Shaping a minibinder against a betaproteobacterial cupin

An arginine on a strand of the target, a cupin from Betaproteobacteria, meets both a strand and a helix of an 87-residue minibinder. Every complex described here is a computed model, and every binding outcome is a prediction, not a measurement.

Target: MKLNADLSQRAVVNSNNVDWVASPAPGVWRKPLERDGDEVARLTSIVRYDAGCSFPEHEHGGGEEFFVLEGTFEDEFGVYPKGTYVKNPVGTKHSPRSNNGCILWVKLRHMHPDDQQSVVINTVEGPWENTLFPGVQICRLDRFLTTDTFLLKWSPGATYAFHRHSGGEEIFVLEGTLQDELGVYPAGTWTRNPDGSFHKPFSPDGCLILAKIGHLPT

Starting binder: MERLLKVKGVEYLLSDSSRADFLAANEDDDKVDEDKVVKFLLKDVKFYAKLKGKKLSDEDLKEVEKEIREFVKEEIKELKEFRKELK

The two are predicted to dock like this:
Amino acid sequence: MKLNADLSQRAVVNSNNVDWVASPAPGVWRKPLERDGDEVARLTSIVRYDAGCSFPEHEHGGGEEFFVLEGTFEDEFGVYPKGTYVKNPVGTKHSPRSNNGCILWVKLRHMHPDDQQSVVINTVEGPWENTLFPGVQICRLDRFLTTDTFLLKWSPGATYAFHRHSGGEEIFVLEGTLQDELGVYPAGTWTRNPDGSFHKPFSPDGCLILAKIGHLPT
Amino acid sequence: MERLLKVKGVEYLLSDSSRADFLAANEDDDKVDEDKVVKFLLKDVKFYAKLKGKKLSDEDLKEVEKEIREFVKEEIKELKEFRKELK
């Protein structure tokens, strides 16, 4: 299956307009945003666990990252409330479940095998630091070689200057609305911009975004 | 431009992805605040060192800062050339 699989092309998906699709596990649902492959695929998806549901133990053959959008997610290593970022390197495994239900942003099979640093960060607690752009704060999540993953919090009226992303840019809007000269991106919107793309993003009413840069083919 | 920092088992790749921060921090071609950029990148290195369970001494941090500043000076030169191409 190929969905937004050409990494040299811009993609924009408002996940609020995507239907829930059943997974192989009862009570676990998906909204695919990008997919390159069949059962074993590089993907980005929104995933829902209904209350009391689990997914069988699985190995992260190409790594896993997730961010808890709503509710609480857990495995044998921890309990992950809303606002938690987790990176599970290649070769790790777990038995996931959600007693009270949850919704996740998930990326699978995208990691370099040398990227072996496990990460768990509750971003609600920060740390939040000012960036070089007035009104924009950062919460750092992960960095491997050229790839940088972080949250940005935008005060109302904040702008980011015109910029080009070597290795591309991928954004998921967690709260509020982000805009640029190409469009308006409300909460639940996923965007992927290829290597060398330009834009000048701004947020009239403020927003919170999850961003990854420097990970796409050059 | 890339520069790999190695300090006490901590590796951090300074790369072209930092160029956007230079452009954004200073829309005026003549006014890049080198010290703010160096300070921001130093905080980056400290954060990811801590995440790996590494603690950098004051001496280690001075060495890292020196390398970051050299990289930033080179990027400022490249930024000025890039802006000439944009007109």
């Amino acid at each position: 299956m190929k969905l937004n699989a050409d990494l040299s092309q811009r993609a924009v998906v408002n996940s609020n307009n995507v239907d829930w699709v059943a997974s192989p596990a009862p009570g676990v649902w998906r909204k695919p945003l990008e997919r390159d492959g069949d059962e074993v695929a590089r993907l980005t998806s929104i995933v829902r666990y209904d209350a009391g549901c689990s997914f069988p133990e699985h190995e992260h053959g190409g790594g896993e990252e997730f961010f808890v959008l709503e509710g609480t997610f857990e495995d044998e290593f921890g309990v992950y409330p809303k606002g938690t970022y987790v990176k599970n390197p290649v070769g790790t495994k777990h038995s996931p479940r959600s007693n009270n239900g949850c919704i996740l942003w998930v990326k699978l099979r995208h990691m370099h095998p040398d990227d072996q640093q496990s990460v768990v960060i509750n971003t609600v607690e920060g740390p939040w630091e000012n960036t070089l752009f007035p009104g924009v704060q950062i919460c750092r999540l992960d960095r491997f070689l050229t790839t940088d993953t972080f949250l940005l919090k935008w005060s109302p009226g904040a702008t980011y200057a015109f910029h080009r992303h070597s290795g591309g840019e991928e954004i998921f809007v967690l709260e509020g609305t982000l805009q640029d000269e190409l469009g308006v991106y409300p909460a639940g919107t996923w965007t992927r911009n290829p290597d060398g793309s330009f834009h000048k993003p701004f947020s009239p009413d403020g927003c919170l975004i999850l961003a990854k840069i420097g990970h796409l083919p050059t | 431009m890339e520069r790999l920092l190695k300090v006490k088992g901590v590796e951090y790749l300074l790369s072209d992805s930092s160029r956007a921060d230079f452009l954004a921090a200073n829309e005026d071609d003549d006014k890049v605040d080198e010290d703010k950029v160096v300070k921001f990148l130093l905080k980056d290195v400290k954060f990811y060192a801590k995440l790996k369970g590494k603690k950098l001494s004051d001496e280690d941090l001075k060495e890292v800062e020196k390398e970051i500043r050299e990289f930033v000076k080179e990027e400022i030169k490249e930024l000025k050339e890039f802006r000439k191409e944009l007109k």

That arginine, R143, touches binder Y12, L13 and Y48. Binder D44 forms a salt bridge with target R140, while binder A25 and F40 rest against target L132. Each design makes substitutions in the parent sequence, the best binder so far, which stays in place unless surpassed.

How does A24V/K36F/F40L affect binding?

Prediction: Predicted affinity is much lower. In helix 2, F36 gains packing against target T131 and L132, but position 40, which covers them as phenylalanine, only grazes the surface as leucine. V24 loses alanine's fit against target F133 and A161. The new ring apparently cannot repay these losses.

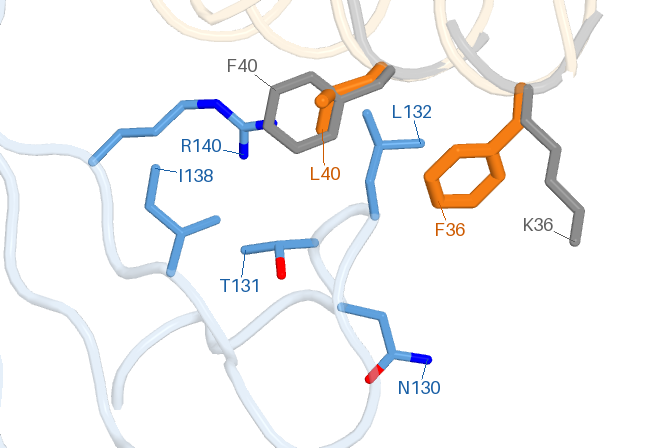
F40L and K36F near target T131 and L132, with old side chains gray, new ones orange and target residues blue. Throughout, dashed lines are the polar contacts of just the one model drawn; the description keeps to bonds found in a majority of the models.

What follows from A25D/F47Y/Y48F?

Prediction: The design is inferior by the score. Y47 gains a hydrogen bond to the target's R140 backbone, while F48 loses one to its D142 backbone. D25 gives up packing against target L132, a hydrophobic neighbor that probably suits a carboxylate poorly.

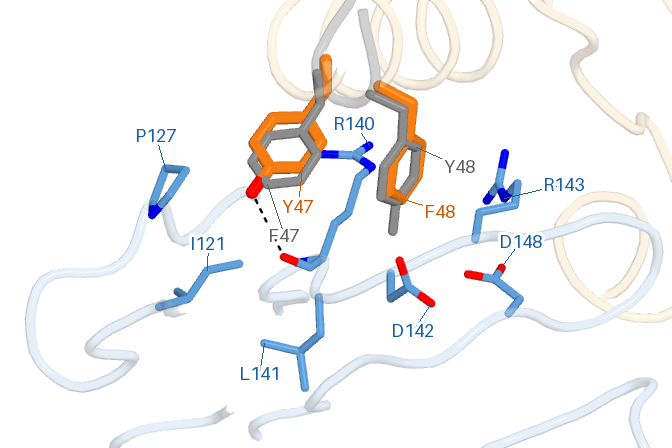
Y48F and F47Y with target P127, R140, D142 and R143.

How does R19L/L23M/F47Y fare?

Prediction: It is computed to be unfavorable. Positions 19 and 23 make no lasting target contact before or after, and Y47 again bonds to the target's R140 backbone. The binder shifts and loses the L13 backbone hydrogen bond to target R143, though the contacts do not reveal why.

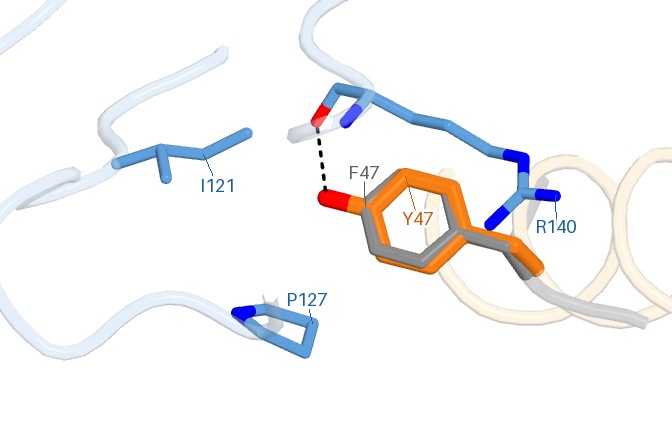
F47Y with target I121, P127 and R140.

What does S17N/D21Y do in helix 1?

Prediction: It is predicted to improve binding. Where serine only brushes target I213, the longer N17 packs against it and hydrogen-bonds to the target backbone at T146 and S166. Y21 replaces aspartate's glancing contacts with a hydrogen bond to target D148. Greater reach may help at either position. This design becomes the parent sequence.

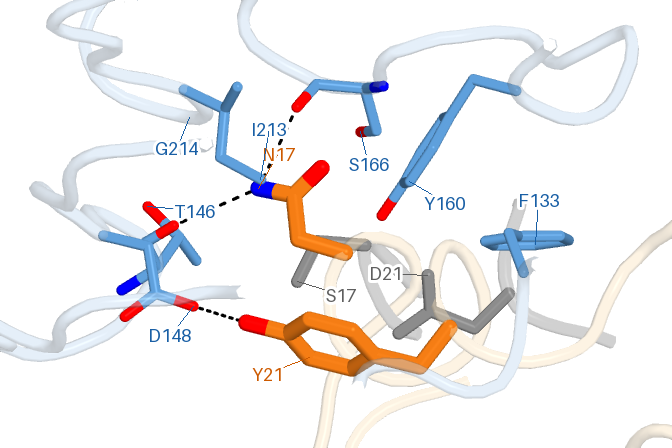
S17N and D21Y with target T146, D148, S166 and I213.

Does A24S/D44N help or hurt?

Prediction: The design is far inferior by the score. N44 still hydrogen-bonds to target R140, but a neutral amide cannot keep the salt bridge. Position 24 makes only faint contact either way, so the lost charge is the likelier cause.

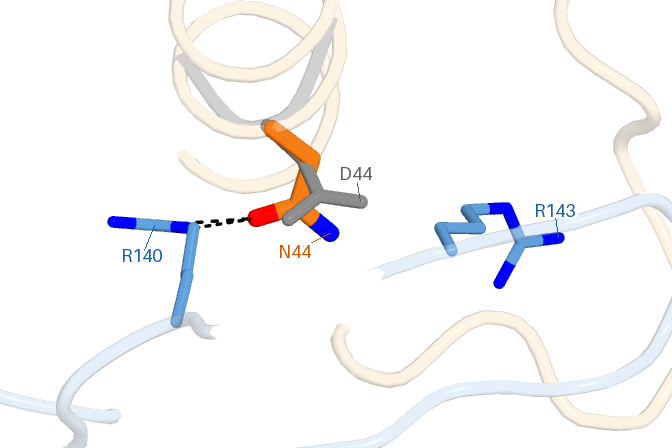
D44N beside target R140 and R143.

What is the effect of N26L/D29Q/F71Y?

Prediction: Predicted affinity is higher. Loop residue 29, previously without lasting contact, now lies against target F133 and P134, a nonpolar patch that plausibly accepts glutamine more readily than aspartate. Positions 26 and 71 stay off the interface. Binder Y21 also switches its hydrogen bond from target D148 to the L132 backbone. All three substitutions join the parent sequence.

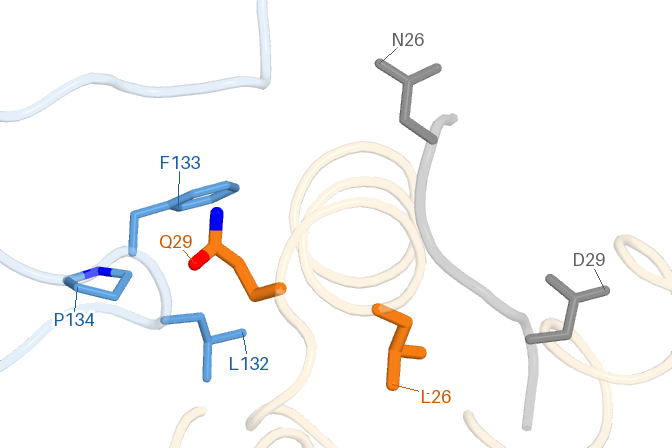
D29Q and N26L with target L132, F133 and P134, the old binder overlaid on the new pose.

How does A25V/Q29D compare with the parent sequence?

Prediction: It is computed to be strongly unfavorable. Restoring aspartate removes the loop's packing against target F133 and P134. V25 loses alanine's contacts with target L132 and F133, and the binder shifts, perhaps because a branched side chain does not fit there.

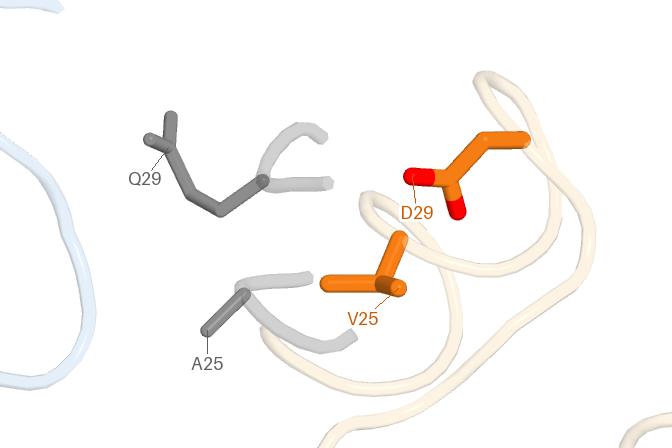
Q29D and A25V, the old binder overlaid on the new pose, with no target residue near enough to draw.

What happens with N17H/Y21L/Y48W?

Prediction: It is predicted to impair binding severely. H17 keeps contact with target I213, and L21 with target F133 and Y160, but their hydrogen bonds to the target backbone are gone. W48 loses packing against target R140. Filling space alone seems insufficient here.

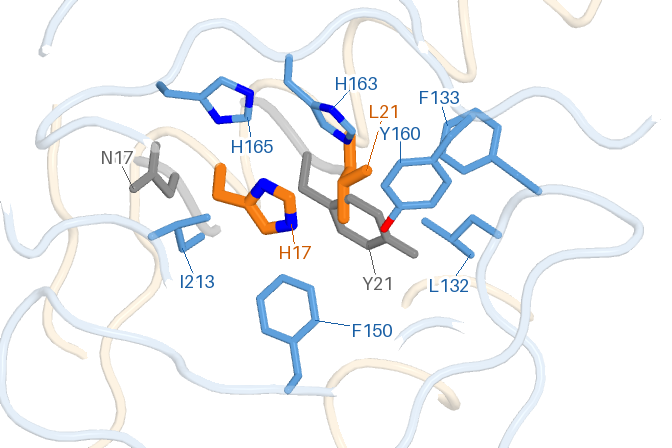
N17H and Y21L with target L132, F133, Y160 and I213.

Where does Y12F/D16W/Y21K lead?

Prediction: Predicted affinity is far lower. K21 leaves target L132, F133 and Y160 for F150, suggesting that lysine is a poor substitute for a ring on this hydrophobic surface. F12 loses contact with target R143, W16 finds no steady partner, and the binder moves.

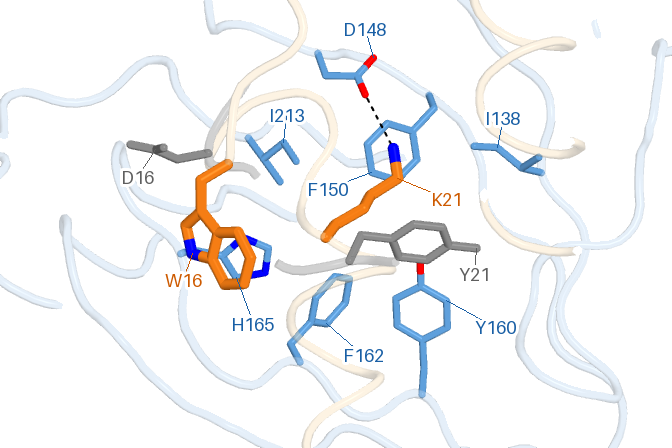
Y21K and D16W with target D148, F150 and Y160.

What comes of L13W/N17H/F47E?

Prediction: By the score, it is greatly inferior. E47 surrenders the ring's packing against target P127 and R140 and approaches target E129, where repulsion is likely. In the shifted complex, H17 leaves target S166 and I213 for F150, and W13 hydrogen-bonds to the target's L145 backbone instead of R143.

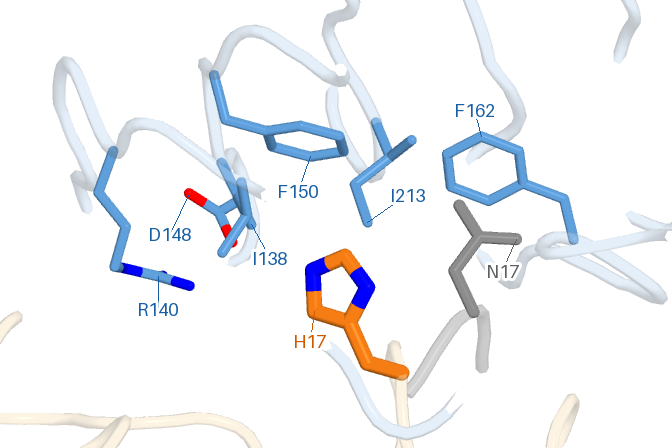
N17H with target F150 and I213, the old binder overlaid on the new pose.

How does the interface respond to N17R/K43N?

Prediction: The pair is predicted to impair binding. R17 gains a salt bridge to target D148, and N43 a hydrogen bond to target E129. However, R17 loses the bond to the target's S166 backbone and brings positive charge near its R143, which may outweigh those gains.

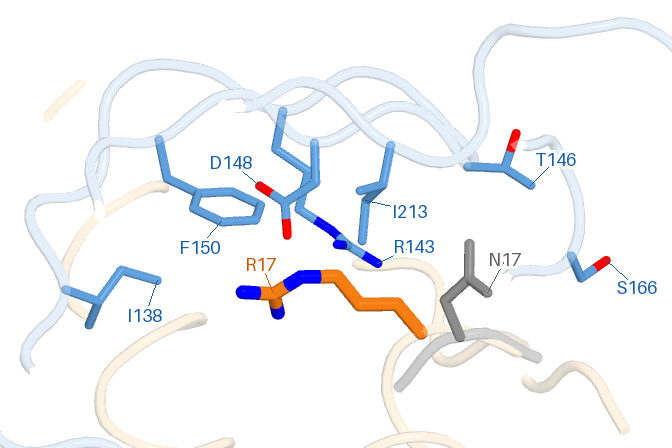
N17R with target R143, D148, S166 and I213.

What does Y12W/V37Y change?

Prediction: The result is computed to be highly unfavorable. Y37 packs against target L132, which valine only skims, but W12 loses contact with target R143. Binder L13 and N17 also lose their hydrogen bonds to target R143 and S166 respectively, so the added bulk may unsettle the wider fit.

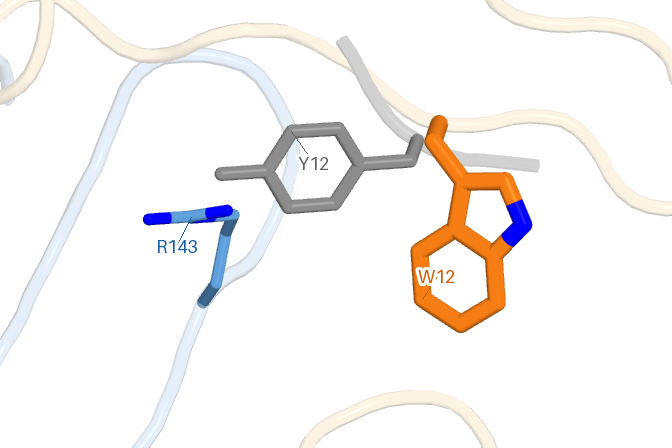
Y12W with target R143.

How does Y12Q/N17D/F47M turn out?

Prediction: It is far inferior by the score. The substitutions remove rings that lie against target R143, P127 and R140, and turn the hydrogen-bond donor at 17 into an acid. The binder cannot be placed reliably, so no new contacts can explain the result.

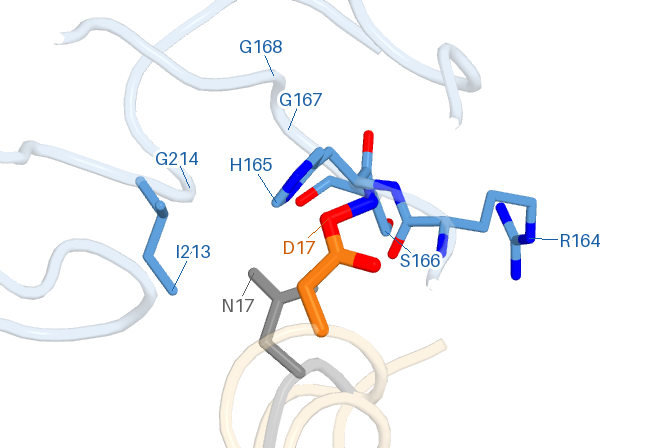
N17D with target S166, I213 and G214.

Is Q29K/K43S a gain or a loss?

Prediction: Predicted affinity is lower. S43 gains a hydrogen bond to target E129, but K29 lets go of target F133 and P134, and binder N17 loses its hold on target S166. Together with the aspartate results, this suggests that either charge is unwelcome at 29.

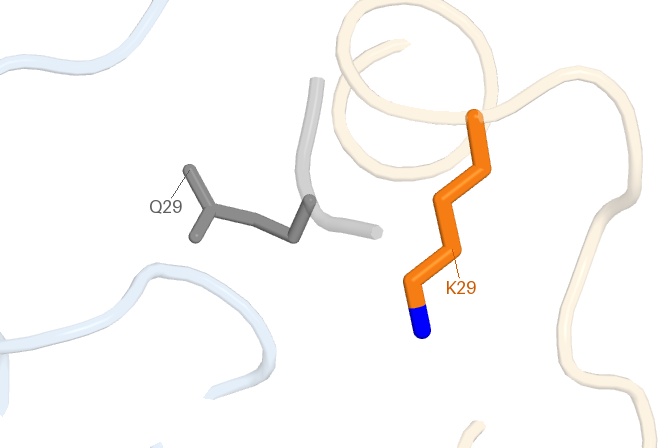
Q29K, the old binder overlaid on the new pose, with no target residue in drawing range.

What results from E2Y/Y21F/L51A?

Prediction: It is predicted to impair binding greatly. F21 still meets target F133 and Y160 but lacks the hydroxyl that bonds to the L132 backbone. The shorter A51 no longer reaches target V119, and the binder shifts. New packing between Y2 and target T146 apparently does not compensate.

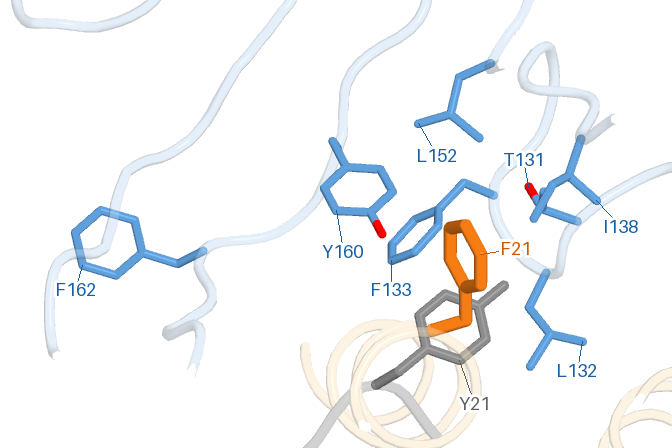
Y21F with target T131, L132, F133 and Y160.

The best design overall carries S17N/D21Y/N26L/D29Q/F71Y. Its interface is modeled with confidence, and its predicted affinity is much higher than that of the starting binder.

Final binder: MERLLKVKGVEYLLSDNSRAYFLAALEDQDKVDEDKVVKFLLKDVKFYAKLKGKKLSDEDLKEVEKEIREYVKEEIKELKEFRKELK

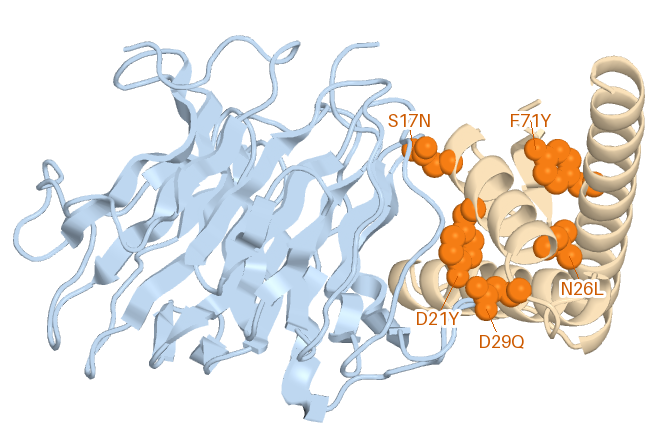
The whole final complex, target pale blue and binder pale orange, with side chains that differ from the start as orange spheres.

What does this target want from a binder? No substitution is tested alone, so individual preferences are inferences. Around target L132 and F133, the predictions favor a small alanine at 25, neutral glutamine at 29, phenylalanine at 40, and tyrosine at 21 for both its ring and its hydroxyl. At 17 they favor asparagine, whose amide reaches the target's S166 backbone. Around target R140 and R143, they favor negative charge at 44, the rings of Y12, F47 and Y48, and a backbone hydrogen bond from L13, with binder L51 covering target V119.

They disfavor designs that put charge at 17, 21, 25, 29 or 47, neutralize D44, or gain a new contact at the expense of these established ones.